Designing a minibinder for BolA-like protein 3

The target is BolA-like protein 3 from Scleractinia, possibly a single domain of it: MIYSLIEAESEGEKKIAEILKQNFSASQIAVKDISGGCGAMYEIFVESEDFRGKRQVQQHRLVNKALGDEVKSMHGLRIFTAIPEEK

The starting binder is: GVERMLAEASALLGGVPPSDDDEEQGALNKAKFDVKIAERALRKFKKDPSRQTRRRLRMKVRRAIPALRALIRQSKDPELRRRARRIIRRYLQ

Co-folded model of the target and the binder:
């Protein structure tokens, strides 16, 4: 591995990012509070080999499963996923 | 410079419709987020110009450029490819 990048700044963002890091073999994770810092709405990006061979809907379901009860405390969640580019 | 490149990239990416190709969509998602991260770093640099904030901005821009190039490789849309290449070329000149 050359890098494993986590972009999260607020405590809420870091909490979500840690959950994702523990559940995926991820090369990149980004979490952004889009509710002005209120912790109510998040955009999430996960890049992971775990998504290869899966359709976008399936990839998003894996992310929701990993977040578990944390999703219930959110007013809104936007999930974005990517499969790492082969080298 | 950097501000123009990020604004043009953000505008371009915002206008791209969803793709049913999972790899194409993934490249779009990554480019969008790497540009957003670089834009956040730019805002911090503008608010507090320092060696640290400038270095962080430079680091995030260095990630955004390869993400845009990956999108160009994955995209089936010739217009998107042309516009993204132009944004990168103008910035690197």
């Amino acid at each position: 591995m050359i890098y494993s990048l986590i972009e999260a700044e607020s405590e809420g963002e870091k909490k979500i990012a840690e959950i994702l890091k523990q559940n995926f073999s991820a090369s990149q994770i980004a979490v952004k509070d889009i509710s002005g810092g209120c912790g109510a709405m998040y955009e999430i990006f996960v890049e992971s080999e775990d998504f290869r061979g899966k359709r976008q809907v399936q990839q998003h379901r894996l992310v929701n499963k990993a977040l578990g009860d944390e999703v219930k405390s959110m007013h809104g969640l936007r999930i974005f996923t990517a499969i790492p580019e082969e080298k | 410079g950097v501000e123009r490149m990020l604004a043009e990239a953000s505008a371009l990416l915002g206008g791209v419709p969803p793709s049913d190709d999972d790899e194409e969509q993934g490249a779009l998602n990554k480019a969008k987020f790497d540009v957003k991260i670089a834009e956040r770093a730019l805002r911090k640099f503008k608010k507090d110009p320092s060696r640290q904030t400038r270095r962080r901005l430079r680091m995030k821009v260095r990630r955004a450029i390869p993400a845009l190039r990956a999108l160009i490789r994955q995209s089936k849309d010739p217009e998107l490819r042309r516009r993204a290449r132009r944004i990168i070329r103008r910035y690197l000149q």

None of these binders has been made or tested, so every structure and binding outcome is a prediction.

1. Problem: Judge the F33M variant of the starting binder: does predicted binding drop? Solution: Yes, it drops. F33, on the binder's second helix, lies against target A30, E43, I44, F45 and F80. Methionine keeps only A30 and F45, and binder N29 also loses its contact with target F45. The slimmer side chain seems to cover this largely hydrophobic patch less well here, despite a new backbone hydrogen bond from binder D20 to target R55.

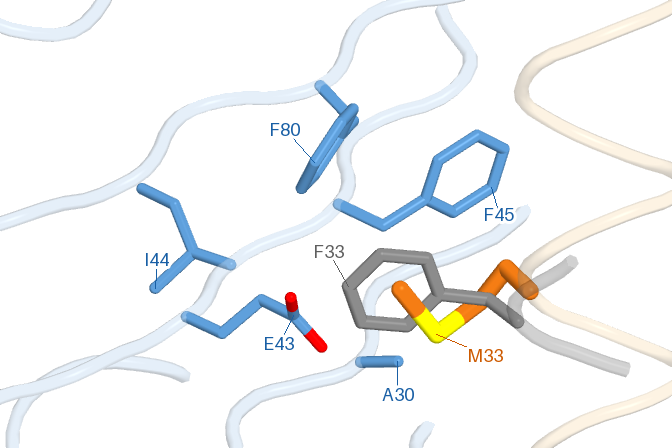
F33M is shown with the old side chain in gray, the new one in orange, and target A30, E43, I44, F45 and F80 in blue. In every panel, a dashed line is a polar contact in that particular model; the text counts only contacts that most of the models share.

2. Problem: How would you describe the impact of F33Y on predicted binding? Solution: Negative, most likely. Tyrosine keeps most of the ring's contacts but loses target I44, and binder R40 loses its salt bridge to target E13. The added hydroxyl may be awkward to accommodate on a mostly nonpolar surface.

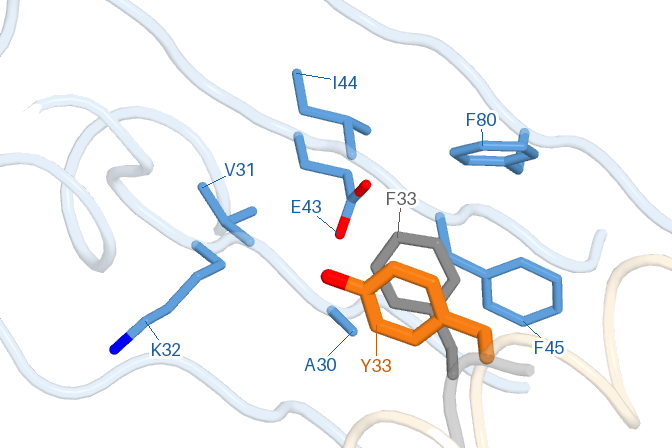
F33Y is shown with target residues including A30, E43, I44, F45 and F80.

3. Problem: What is your verdict on G26D: a help, a hindrance, or neither? Solution: A large hindrance, by prediction. Binder G26, on the second helix, just grazes target T81 and A82. With aspartate there, no reliable bound arrangement emerges. Glycine has no side chain, so it may allow a close approach that aspartate obstructs.

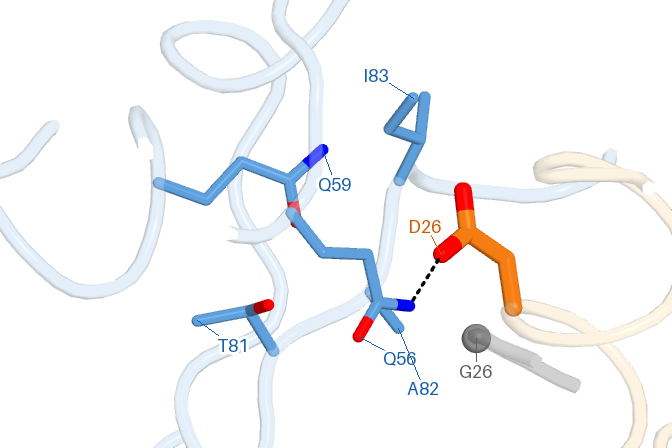
G26D is shown with target Q56, Q59, T81, A82 and I83.

4. Problem: Is binding to the target preserved in the G26K variant? Solution: No, predicted binding is greatly reduced. Again the binder cannot be placed with confidence. Since opposite charges fare alike beside target T81 and A82, lack of room is a likelier cause than the sign of the charge.

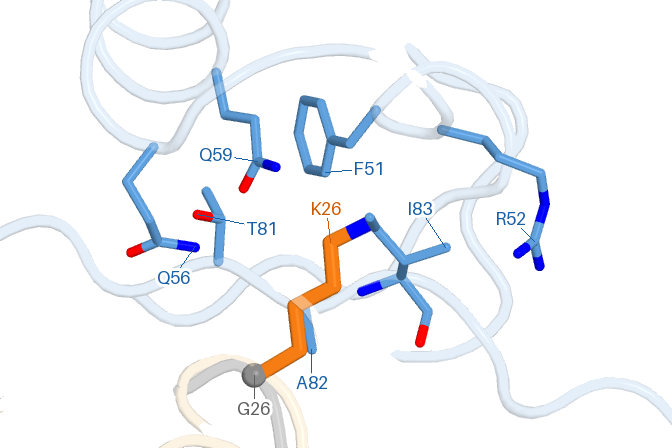
G26K is overlaid on the earlier design's pose, with target residues including Q56, T81, A82 and I83.

5. Problem: What is the expected binding outcome of F33D? Solution: Probably much diminished binding. A short, charged side chain replaces the ring that rests on target A30, F45 and F80, and the complex becomes uncertain. Aspartate is costly to strip of water and may also repel target E43. The starting design remains the running best.

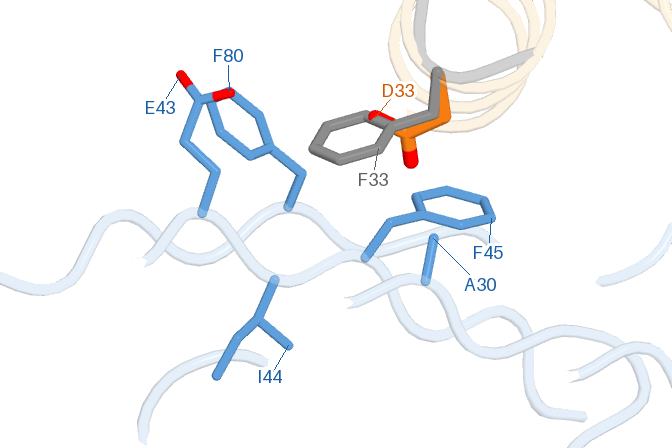
F33D is overlaid on the earlier design's pose, with target A30, E43, I44, F45 and F80.

6. Problem: Judge the D34N variant: does predicted binding drop? Solution: No, it climbs. At this second-helix position, both aspartate and asparagine hydrogen-bond to target Q28. Elsewhere, binder K30 gives up its hydrogen bond to Q28, and binder Q74 settles against target E85. A neutral amide, able to both donate and accept hydrogen bonds, may suit this spot better than a charge, though the contacts do not establish that. D34N enters the running best.

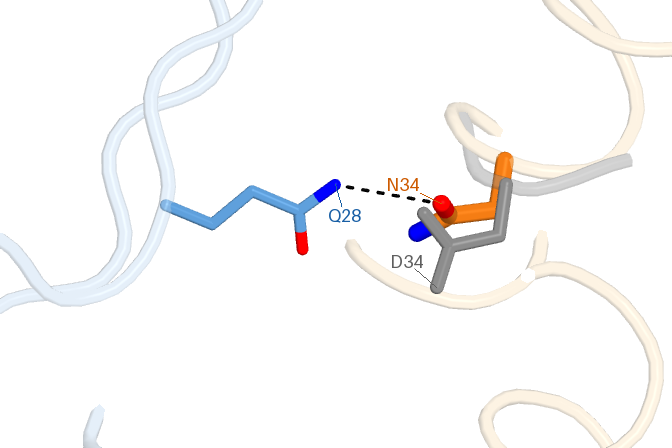
D34N is shown with target Q28.

7. Problem: How would you describe the impact of N34D/I88L on predicted binding? Solution: Negative, most likely. Binder position 34 keeps its hydrogen bond to target Q28, and binder K30 regains its own. Position 88, on the binder's fourth helix, makes no lasting contact with either side chain. Undoing the replacement from variant 6 is probably enough to explain the decline, and the running best keeps N34 and I88.

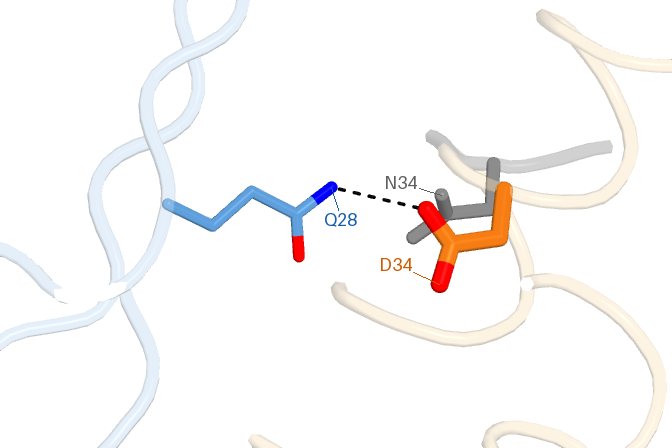
N34D is shown with target Q28.

8. Problem: Could you give me your verdict on N29T/K44Y: a help, a hindrance, or neither? Solution: A severe hindrance to predicted binding. On the binder's second helix, N29 rests on target F45 and F80 and hydrogen-bonds to target Q56 and the T81 backbone, while K44 forms a salt bridge with target E9. Threonine may be too short for those hydrogen bonds, and tyrosine lacks the charge. The variant has no trustworthy bound structure, and neither replacement can be blamed alone.

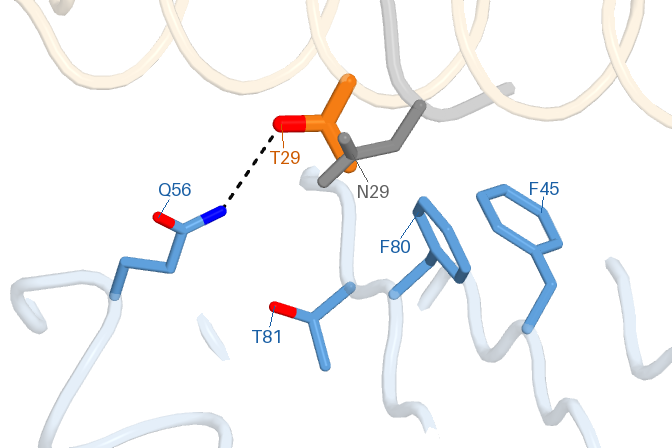
N29T is shown with target F45, Q56, F80 and T81.

9. Problem: Is binding preserved with F33M, now that the binder carries N34? Solution: Yes, predicted binding is essentially preserved. Methionine loses the ring's contact with target K32 but reaches A30, E43, I44, F45 and F80. This fuller coverage may explain the contrast with variant 1: the same flexible side chain can settle differently in another background. The running best retains F33.

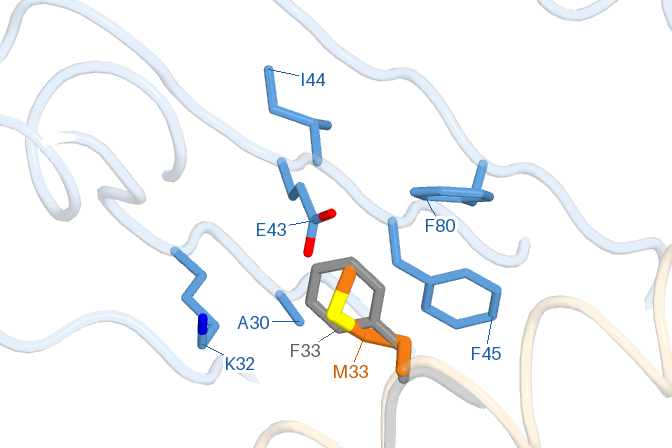
F33M is shown with target A30, K32, E43, I44, F45 and F80.

10. Problem: What is the expected binding outcome of N29Y/I37R? Solution: Probably far weaker binding. No dependable placement is found for this variant. Tyrosine may be too bulky for the site where binder N29 bonds to target Q56 and T81, while arginine replaces the second-helix isoleucine lying against target E7. Variant 8 also loses N29, which casts suspicion on that change without isolating it.

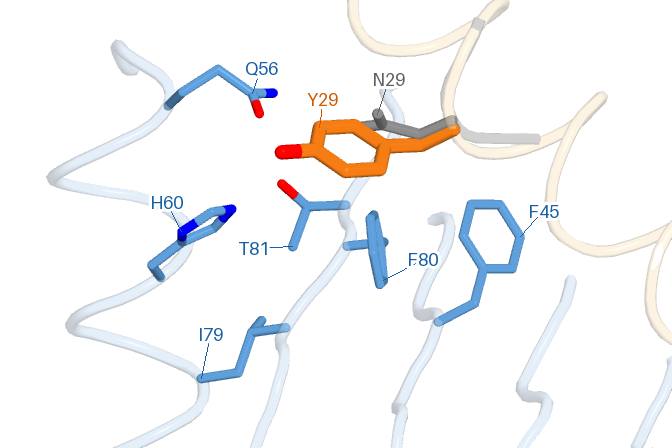
N29Y is overlaid on the earlier design's pose, with target residues including F45, Q56, F80 and T81.

11. Problem: Judge the E23I/F33M variant: does predicted binding drop? Solution: No, it climbs. Binder E23, early in the second helix, only brushes target R52 and I83, whereas isoleucine makes a nonpolar contact with I83. Binder M33 touches target A30, E43 and F45, a smaller area than the ring covers. Because F33M alone changes little in variant 9, E23I is the likelier source of the gain. Both replacements join the running best.

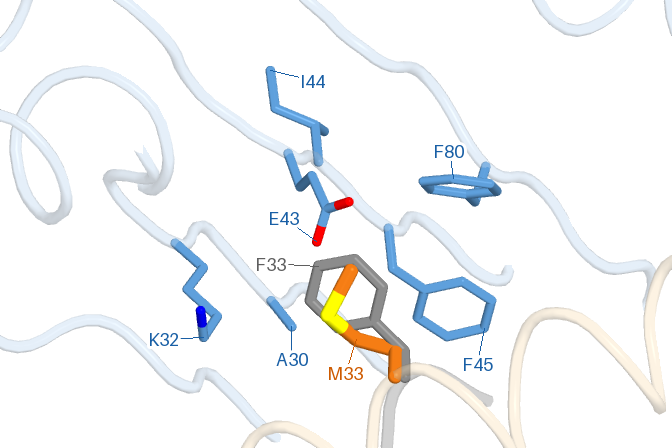
F33M is shown among target A30, K32, E43, I44, F45 and F80.

12. Problem: How would you describe the impact of R73M on predicted binding? Solution: Strongly negative, most likely. R73, on the binder's third helix, lies along target E85 and forms a salt bridge with it. Methionine holds no lasting contact, and binder Q74 also comes away from E85. The charge pair appears to secure this end of the interface, which a long neutral side chain cannot do.

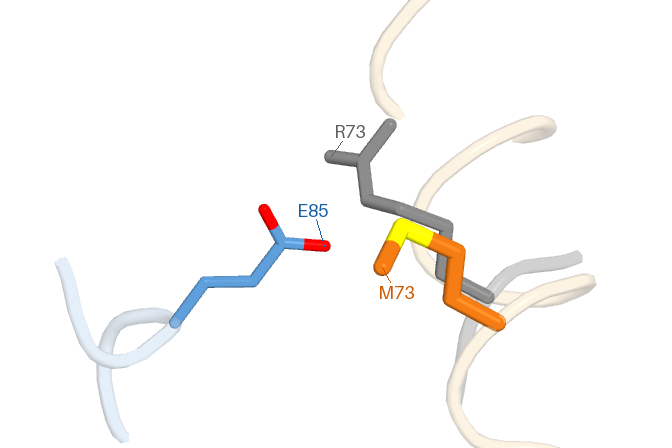
R73M is shown with target E85.

13. Problem: Your verdict on A70K: a help, a hindrance, or neither? Solution: Neither, really, as far as predicted binding goes. Binder A70, on the third helix, scarcely reaches target E85. Lysine leans on E85, forms a salt bridge with target E47 and hydrogen-bonds to the backbone of target I83, while binder R73 loses its packing against E85. That loss, plus the cost of immobilizing and dehydrating lysine, may cancel the gains. The running best keeps A70.

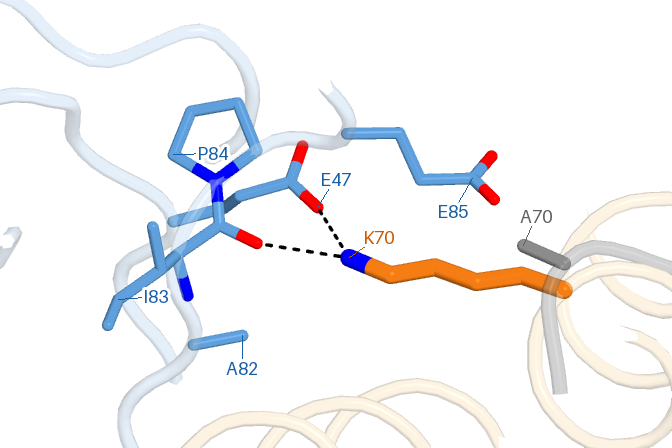
A70K is shown with target E47, A82, I83, P84 and E85.

14. Problem: Is binding to the target preserved in the R63H/P66E variant? Solution: Preserved and improved, the prediction says. Both positions lie on the binder's third helix. Histidine keeps arginine's contact with target L5 but gives up its packing and salt bridge with target E7. Binder R56 now pairs with E7, and binder K60 stops packing against it. Position 66 has no steady contact before or after, though removing proline may stabilize the helix. The two effects cannot be separated, and both replacements enter the running best.

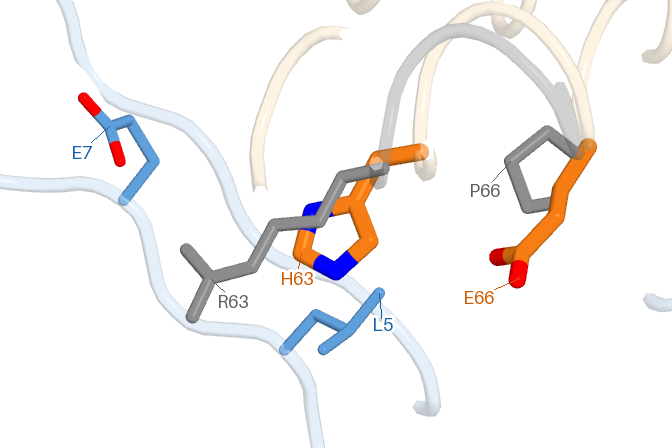
R63H/P66E is shown with target L5 and E7.

15. Problem: What is the expected binding outcome of E39Q/Q74K? Solution: Probably diminished binding. Binder position 39, on the second helix, has no lasting target contact in either form. On the third helix, K74 keeps glutamine's contact with target E85 and adds a salt bridge, and binder R40 gains packing against target E9. These contacts look favorable and do not explain the decline. Neither replacement is kept.

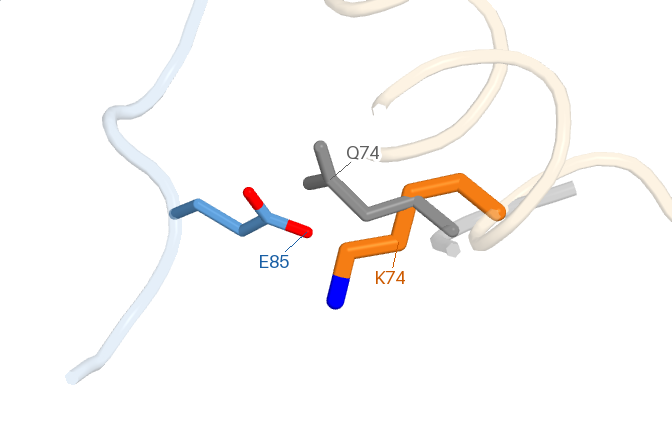
Q74K is shown with target E85.

16. Problem: Judge the R73H variant: does predicted binding drop? Solution: Yes, it drops. The salt bridge from binder R73 to target E85 gives way to a glancing touch. Histidine is shorter and mostly uncharged at neutral pH, so this result and variant 12 together suggest that the position needs both reach and positive charge.

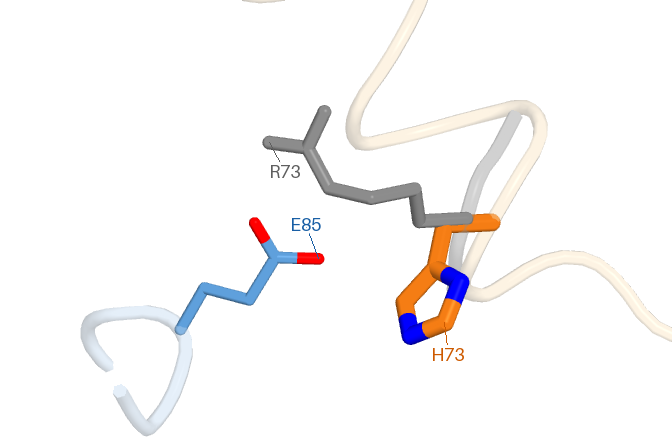
R73H is shown with target E85.

17. Problem: How would you describe the impact of Q74K alone on predicted binding? Solution: Negative, most likely. Lysine rests against target E85 as glutamine does, this time without a salt bridge, and binder R40 again gains packing against target E9. Q74K could therefore account for the decline in variant 15, although the contacts offer no clear reason. The running best keeps Q74.

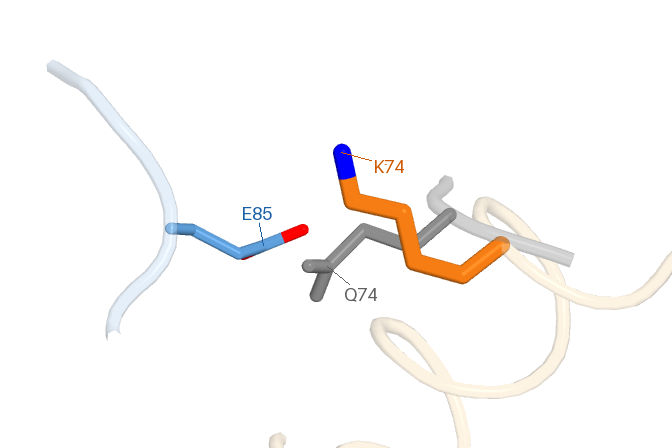
Q74K is shown beside target E85.

18. Problem: What is your verdict on G26V/Q74S: a help, a hindrance, or neither? Solution: A major hindrance to predicted binding. The binder has no convincing position on the target. Valine puts a branched side chain where glycine skims target T81 and A82, and serine may fall short of target E85. Crowding at position 26 would agree with variants 3 and 4, but Q74S may contribute too.

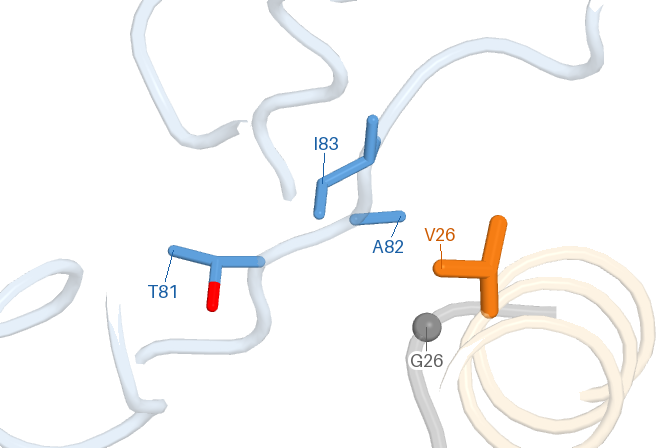
G26V is shown with target T81, A82 and I83.

The best design overall is variant 14, which carries E23I/F33M/D34N/R63H/P66E, has a confidently modelled interface and is predicted to bind far better than the start: GVERMLAEASALLGGVPPSDDDIEQGALNKAKMNVKIAERALRKFKKDPSRQTRRRLRMKVRHAIEALRALIRQSKDPELRRRARRIIRRYLQ

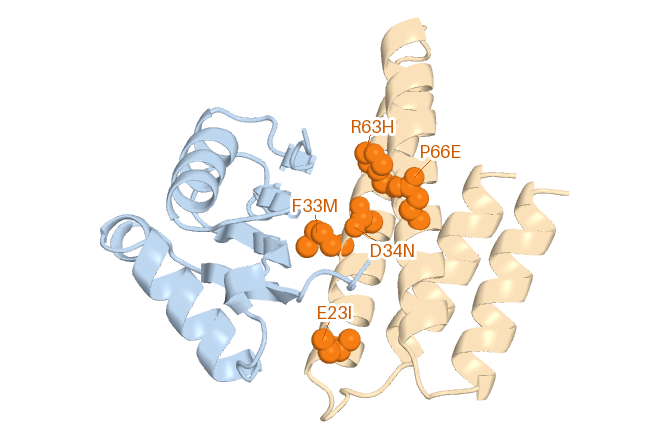
The final complex is shown with the target in pale blue, the binder in pale orange, and the side chains that differ from the start as orange spheres.

What, then, does this target want from a binder? The predictions favor a helix lying close against the target's strands around F45 and F80. On that binder helix, they favor glycine at 26, a nonpolar side chain such as isoleucine at 23 against target I83, and asparagine over aspartate at 34 beside target Q28. Position 33 suits phenylalanine or, in the backgrounds with N34, methionine. Binder N29 appears worth keeping for its hydrogen bonds to target Q56 and T81, although it is only ever replaced alongside another residue.

Around this core, the modelled interface meets the target's glutamates with positive side chains. The best-supported pair is binder R73 with target E85. Binder K30 and K36 pair with target E47 and E43 respectively, and binder R40, K44, R56 and K60 engage the patch formed by target E7 and E9. The predictions also favor binder H63 and E66, taken together.

They argue against adding a side chain at binder position 26, placing aspartate or tyrosine at 33, giving up arginine at 73, or putting lysine at 74. As the lysines at 70 and 74 show, an extra salt bridge does not by itself mean better predicted binding.